# Tuning a minibinder against a Halomonas integrase domain protein

The target is an integrase arm-type DNA-binding domain-containing protein from Halomonas.

Target sequence: MSANNERRPLNQFNVRRLIDTEGWSEVWDTEVSGFHVRKTSKSASYRLSYRHPITHKRHTLTLGRADQIAFRDAKEAAAQTVSMLARQALSQQVEAVYNQCSATNQSS

Starting binder: MSAMRRELRRLYRRLLRQLDEVSPEMRRAVKEEYRKSQRPGSRVSPSYVLALFRVFLHNIEIMREARRSQ

Modelled complex:
Amino acid sequence: MSANNERRPLNQFNVRRLIDTEGWSEVWDTEVSGFHVRKTSKSASYRLSYRHPITHKRHTLTLGRADQIAFRDAKEAAAQTVSMLARQALSQQVEAVYNQCSATNQSS
Amino acid sequence: MSAMRRELRRLYRRLLRQLDEVSPEMRRAVKEEYRKSQRPGSRVSPSYVLALFRVFLHNIEIMREARRSQ
């Protein structure tokens, strides 16, 4: 089995084939950044890896087991999470730019 | 009631307690998503909301640890 970071557009059909394939694997979605399926010999989980926009540290969160939550629900939750993190990063950047602009745009 | 739905309810209660410390807007969104997930026939699945709440709680903990590490 391929042991590394295989990447493809994940959908319910290719994920089902992955889960049914014997062995260990990890396949990363090309559509939702950081979203992936990790298959072990006994189970499969949907996971999201990201860099936190404020702490700049990398995290991997398990969204749920494949036998607990549906693929489409995991992918949608991952997509919403990516959107939320981008908005959080944007808010921090906008505040920083605003503070810089306020300091330099104070006409003296 | 399934184990997944029990876990969803536990995470919901935990989130509500913590969101008084974070954002009224996020608290409203969490309540709305939970309510939708509990209605029969809703497009919003409990499975989706469970995954989403795990993310929210994880992010809250990250931010708290960051503040303690200042």
């Amino acid at each position: 089995m391929s042991a590394n970071n295989e990447r493809r557009p994940l959908n319910q059909f290719n994920v089902r084939r992955l889960i049914d394939t014997e062995g260990w694997s990890e396949v990363w979605d090309t559509e939702v950044s950081g979203f992936h399926v990790r298959k072990t010999s006994k189970s499969a989980s949907y996971r999201l890896s990201y860099r936190h926009p404020i702490t700049h540290k990398r995290h991997t969160l398990t969204l749920g087991r494949a036998d607990q939550i549906a693929f489409r629900d995991a992918k949608e939750a991952a997509a919403q999470t990516v959107s939320m993190l981008a908005r959080q990063a944007l808010s921090q950047q906008v505040e920083a730019v605003y503070n810089q602009c306020s300091a330099t745009n104070q006409s003296s | 009631m399934s184990a997944m739905r029990r876990e969803l309810r536990r995470l919901y209660r935990r989130l509500l307690r913590q969101l008084d410390e974070v954002s009224p807007e996020m608290r409203r969104a969490v309540k709305e998503e939970y309510r939708k997930s509990q209605r029969p026939g809703s497009r919003v699945s409990p499975s989706y909301v469970l995954a989403l709440f795990r993310v929210f709680l994880h992010n809250i903990e990250i931010m708290r640890e960051a503040r303690r590490s200042q």

All structures here are computed rather than measured, as is every verdict on how a swap affects binding.

## 1. F56L

F56, on the binder's third helix, rests against target M84. Can leucine do the same job?

Prediction: The swap is strongly deleterious. L56 still meets M84, but binder S47 and Y48 lose contacts with target A70 and Q80. The broad aromatic ring may cover methionine better.

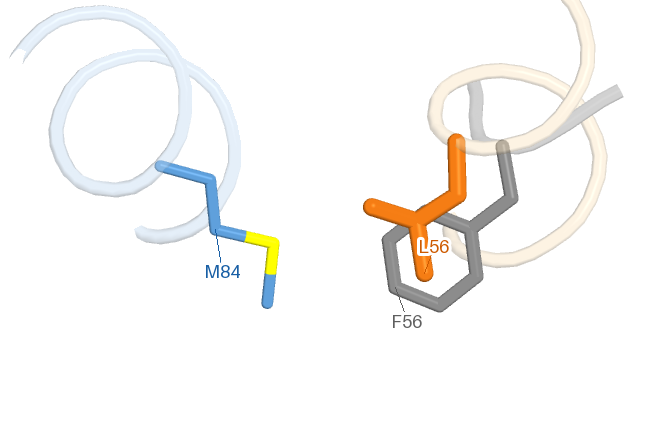
F56L beside target M84, with the old side chain gray, the new one orange and target residues blue. Only one of the repeated predictions is pictured each time, with dashes for its possible hydrogen bonds; some don't hold up in repeat predictions, and the text doesn't count them.

## 2. A51R

Binder A51, in helix 3, lightly brushes target L63, I69 and A77. What does arginine do here?

Prediction: A much weaker binder is expected, with no reliable bound pose. A long, charged side chain probably cannot fit this nonpolar spot.

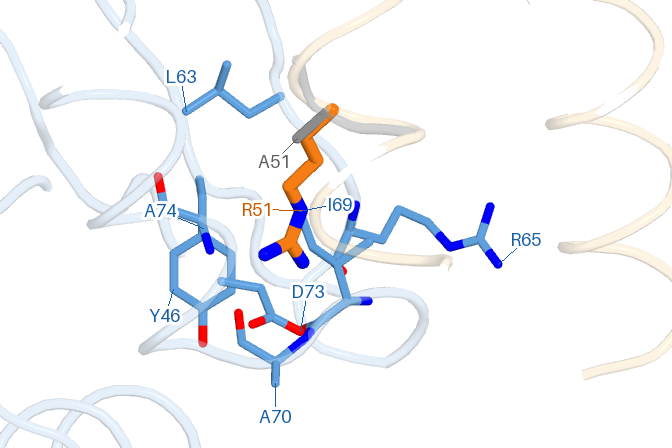
A51R overlaid on the earlier pose, near target L63, I69 and D73.

## 3. V55I and F56D

Midway along helix 3, V55 touches target L61 and T81, and F56 touches target M84. How do isoleucine and aspartate fare?

Prediction: Together they are strongly deleterious. I55 adds target L63, but D56 finds no stable partner. Leaving M84 uncovered is a plausible cause, though the swaps are not separated.

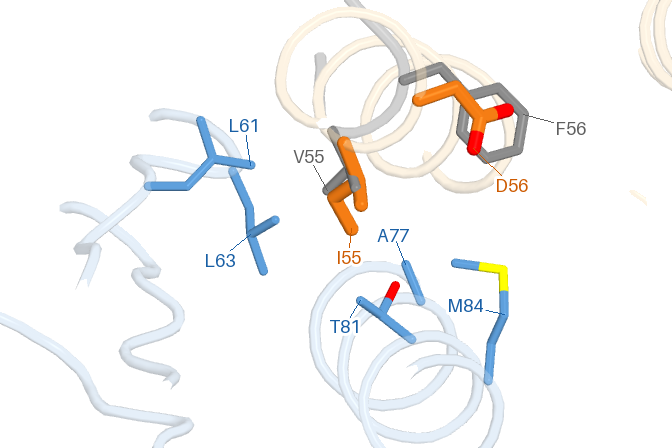
V55I and F56D with target L61, L63, T81 and M84.

## 4. S47W

Early in helix 3, S47 touches target I69 and hydrogen-bonds to target D73 and the A70 backbone. What if it becomes tryptophan?

Prediction: Binding is expected to weaken. W47 lies against target Q68 and I69, but the serine's hydrogen bonds vanish, as do those of binder R54. The added bulk apparently cannot replace them.

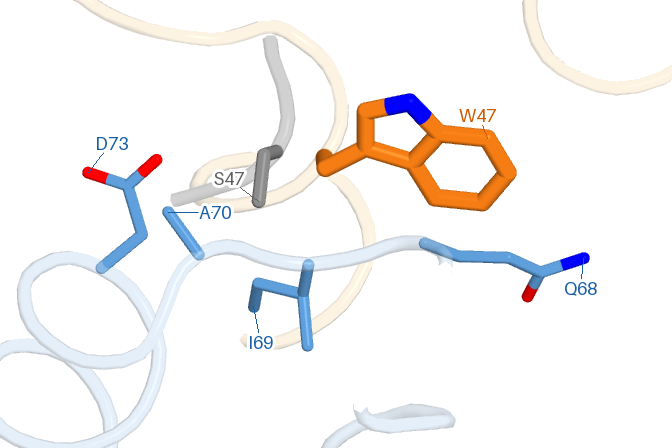
S47W with target Q68, I69, A70 and D73.

## 5. S47A

Can a small alanine stand in for the same serine, beside target I69, A70 and D73?

Prediction: This too is deleterious. A47 keeps only I69, and binder R54 again loses its hydrogen bonds. Since large and small replacements both suffer, the hydroxyl probably matters.

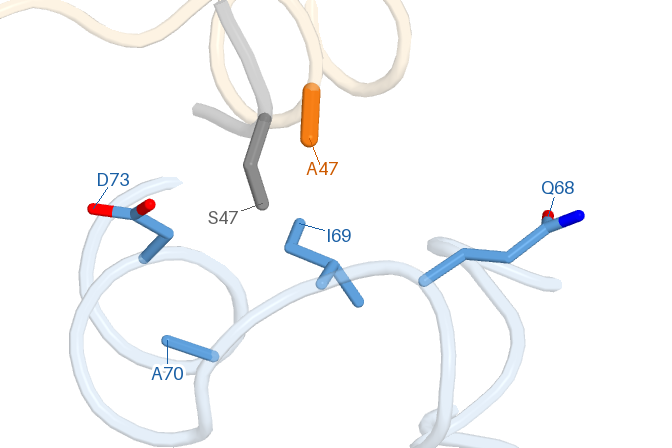
S47A with target Q68, I69, A70 and D73.

## 6. A51W and N59Y

In helix 3, A51 grazes target L63, I69 and A77, while N59 hydrogen-bonds to target H52. What happens with aromatic rings at both?

Prediction: The pair is strongly deleterious, and no dependable pose emerges. Crowding is likely, but this mutant cannot say which ring is responsible.

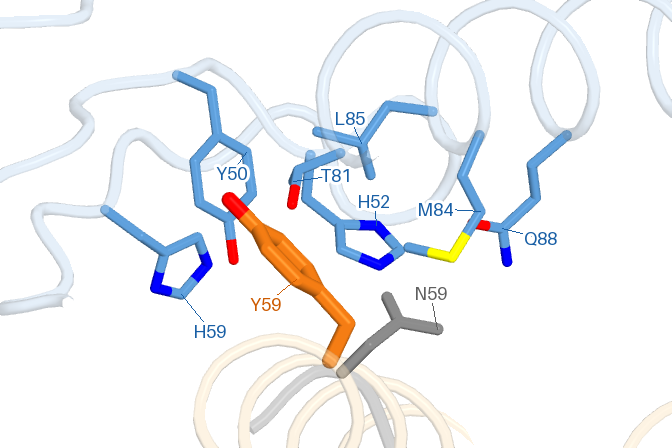
N59Y overlaid on the earlier pose, near target Y50, H52, L85 and Q88.

## 7. H58Q

H58 of helix 3 hydrogen-bonds to target Y50 and leans on Y50 and L61. How does glutamine compare?

Prediction: The swap is beneficial, and this mutant replaces the start as the working design. Q58 keeps L61 and bonds to the backbone of target T62, while binder A51 and V55 settle against target L63. The flexible amide may let the helix sit closer.

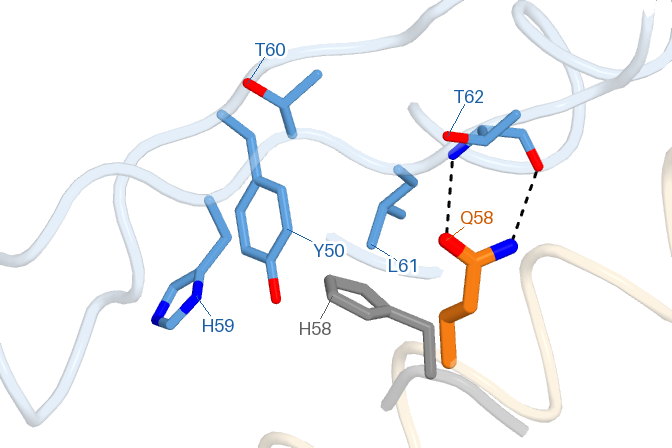
H58Q with target Y50, L61 and T62.

## 8. V55A and M63E

Binder V55 now touches target L61, L63 and T81, and M63, later in helix 3, touches target H52. What follows from trimming one and charging the other?

Prediction: A stronger binder is expected, and both swaps join the working design. A55 keeps only T81, while E63 hydrogen-bonds to target H52 and Q92 and contacts Q88. These polar partners may favor a carboxylate, although neither swap can be credited alone.

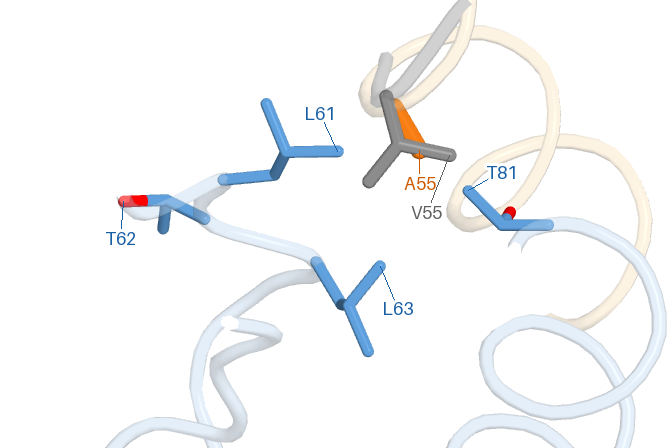
V55A with target L61, L63 and T81.

## 9. E63D

Binder E63 reaches target H52, Q88 and Q92. What does shortening it by one carbon do?

Prediction: The change is beneficial and is carried forward. D63 lets go of Q88 but keeps the hydrogen bonds, and binder N59 gains contact with target L85. A shorter side chain may give up less freedom to make the same bonds.

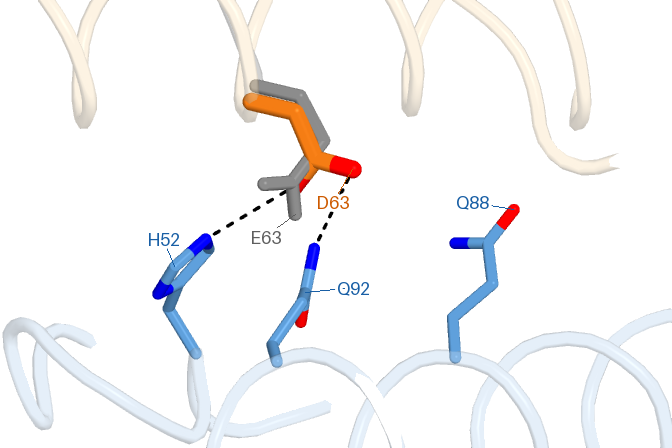
E63D with target H52, Q88 and Q92.

## 10. L52V and Q70Y

L52 in helix 3 sits against target A77, and the binder's last residue, Q70, skims target I54. Do valine and tyrosine suit these places?

Prediction: The mutant is expected to bind more weakly. V52 adds target Q80 and Y70 meets target I54 and T55, but binder S47 loses its bond to the target A70 backbone. That loss may outweigh the gains.

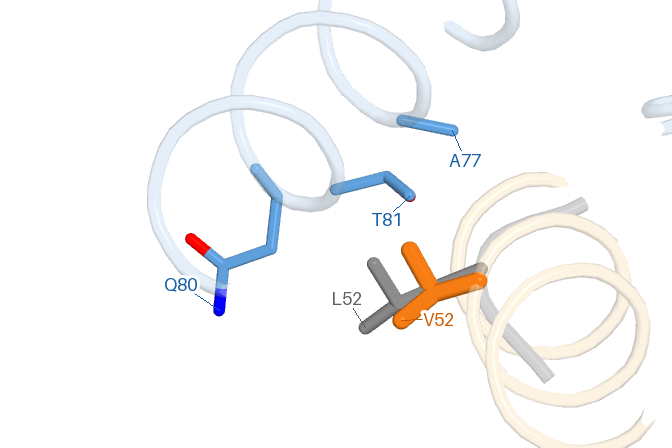
L52V with target A77, Q80 and T81.

## 11. Q70L

What if only binder Q70, at the edge of target I54, changes to leucine?

Prediction: The swap is neutral, so the working design keeps Q70. L70 does rest on I54, but a contact from a presumably mobile chain end may be worth little.

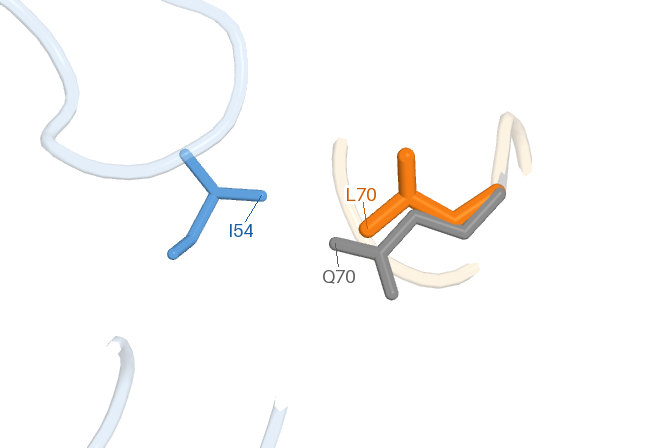
Q70L with target I54.

## 12. S23Q and L52E

Binder loop residue S23 just reaches target M84 and Q88, while binder L52 contacts target A77. How do glutamine and glutamate do?

Prediction: They are strongly deleterious, leaving no trustworthy pose. A charge against nonpolar A77 is a reasonable suspect, but S23Q may contribute.

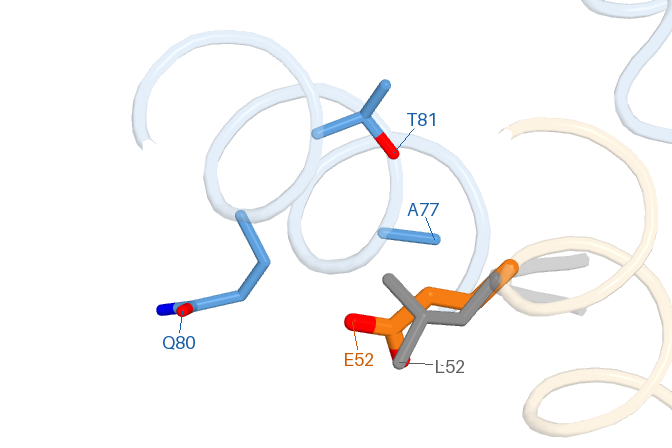
L52E overlaid on the earlier pose, near target A77, Q80 and T81.

## 13. A55Q

Binder A55 faces target T81. Would glutamine make a good partner for that threonine?

Prediction: Far weaker binding is expected, and the binder cannot be placed with confidence. A site that accommodates alanine or valine is probably too tight and oily for a long polar side chain.

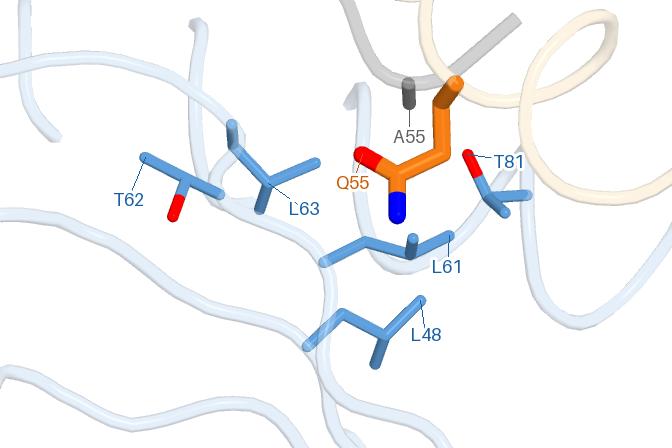
A55Q with target L61, L63 and T81.

## 14. A51W

In the working design, A51 nestles against target L63. What does tryptophan do by itself?

Prediction: It is strongly deleterious, with no convincing pose. Taken with A51R, this suggests that position 51 has little room, whatever the chemistry.

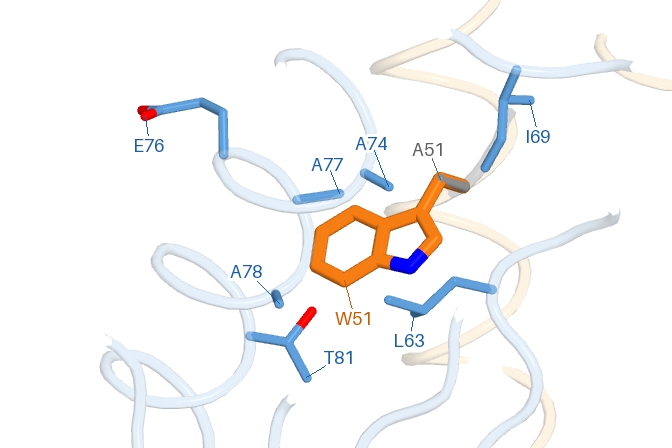
A51W overlaid on the earlier pose, near target L63, I69 and A77.

## 15. L50F and S69V

Toward opposite ends of helix 3, L50 grazes target Q68 and S69 grazes target T55. What comes of larger, nonpolar side chains?

Prediction: The combination is deleterious. F50 gains packing against target Q68 and I69, while V69 has no lasting contact. These contacts do not explain the decline.

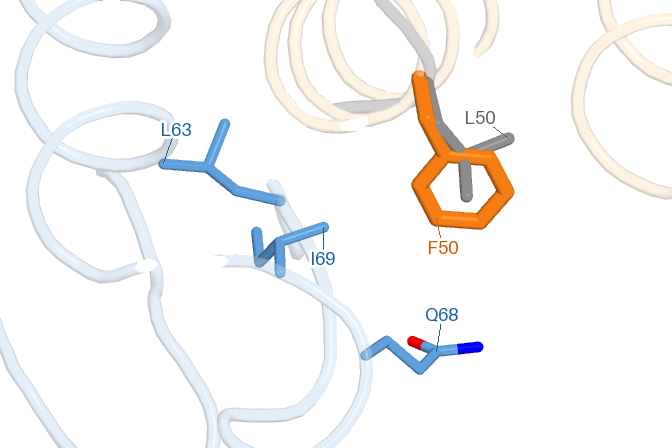
L50F with target L63, Q68 and I69.

## 16. M4R

M4, on the binder's first helix, makes only glancing contact with target Q68. Does arginine change anything?

Prediction: A weaker binder is expected. R4 still only skims Q68, and binder S47 loses its bond to target A70 and its packing on D73, so the effect may be indirect.

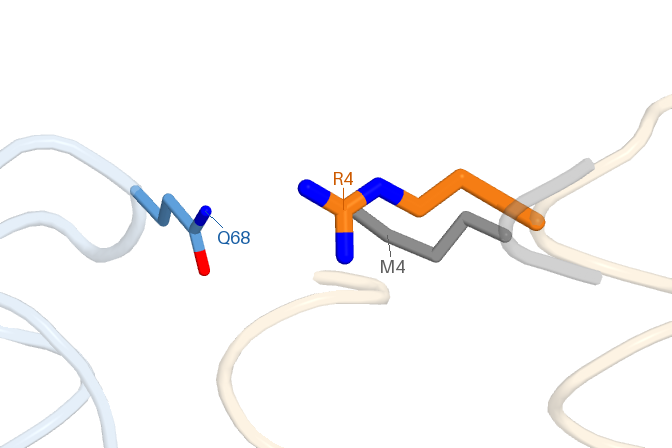
M4R near target Q68, with the old binder overlaid on the new pose.

## 17. L50Q

Binder L50 has only slight contact with target Q68. Is glutamine a better match for that polar neighbor?

Prediction: The swap is strongly deleterious. Q50 holds no consistent contact, and binder S47 loosens from target A70 and D73. Leucine may help position the start of helix 3, though its own contacts hardly explain so large an effect.

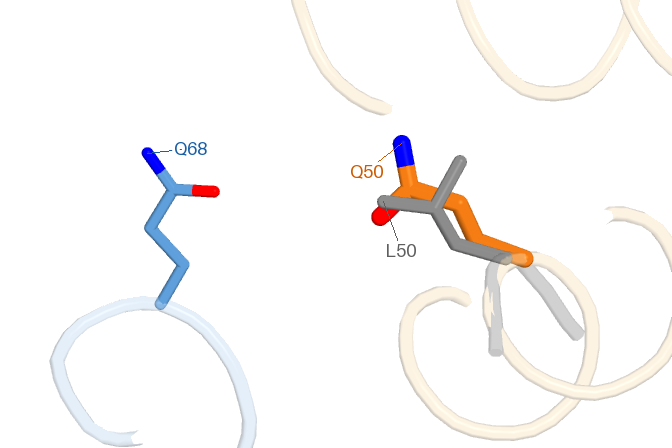
L50Q with target Q68.

## What this target wants

The best design carries V55A, H58Q and M63D, the last reached by way of glutamate. It has a confidently modelled interface and is expected to be a much stronger binder than the start.

Final binder: MSAMRRELRRLYRRLLRQLDEVSPEMRRAVKEEYRKSQRPGSRVSPSYVLALFRAFLQNIEIDREARRSQ

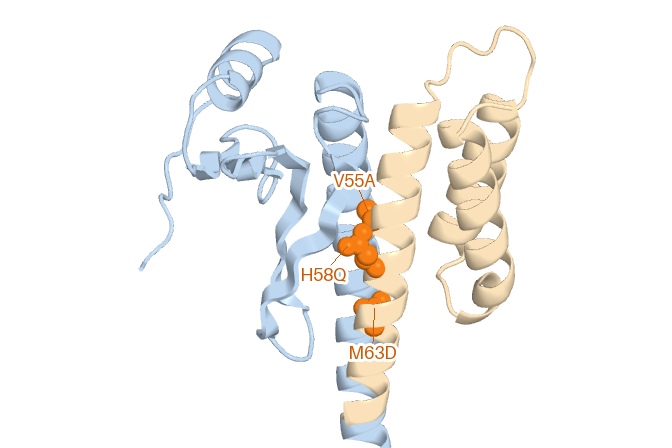
The final complex, with the target pale blue, the binder pale orange and side chains that differ from the start as orange spheres.

The predictions favor an interface carried by binder helix 3, with polar anchors flanking a close-fitting nonpolar middle. At one end, binder S45 and S47 hydrogen-bond to target D73, and binder Y48 lies along the target helix from D73 to Q80. Serine is preferred at 47. In the final model, binder R54 also bonds to target Q68 and the L63 backbone.

In the middle, the predictions favor small residues at binder positions 51 and 55, leucine at 50 and 52, and phenylalanine at 56 against target M84. Farther along, they favor glutamine at 58 for the target T62 backbone, and a short acid at 63 for target H52 and Q92.

They disfavor bulk at 51, a long polar side chain at 50 or 55, and loss of the hydroxyl at 47 or the ring at 56. Acids at 52 and 56 also look unfavorable, though each appears only alongside another swap. Extra packing at the binder's tail brings no predicted gain.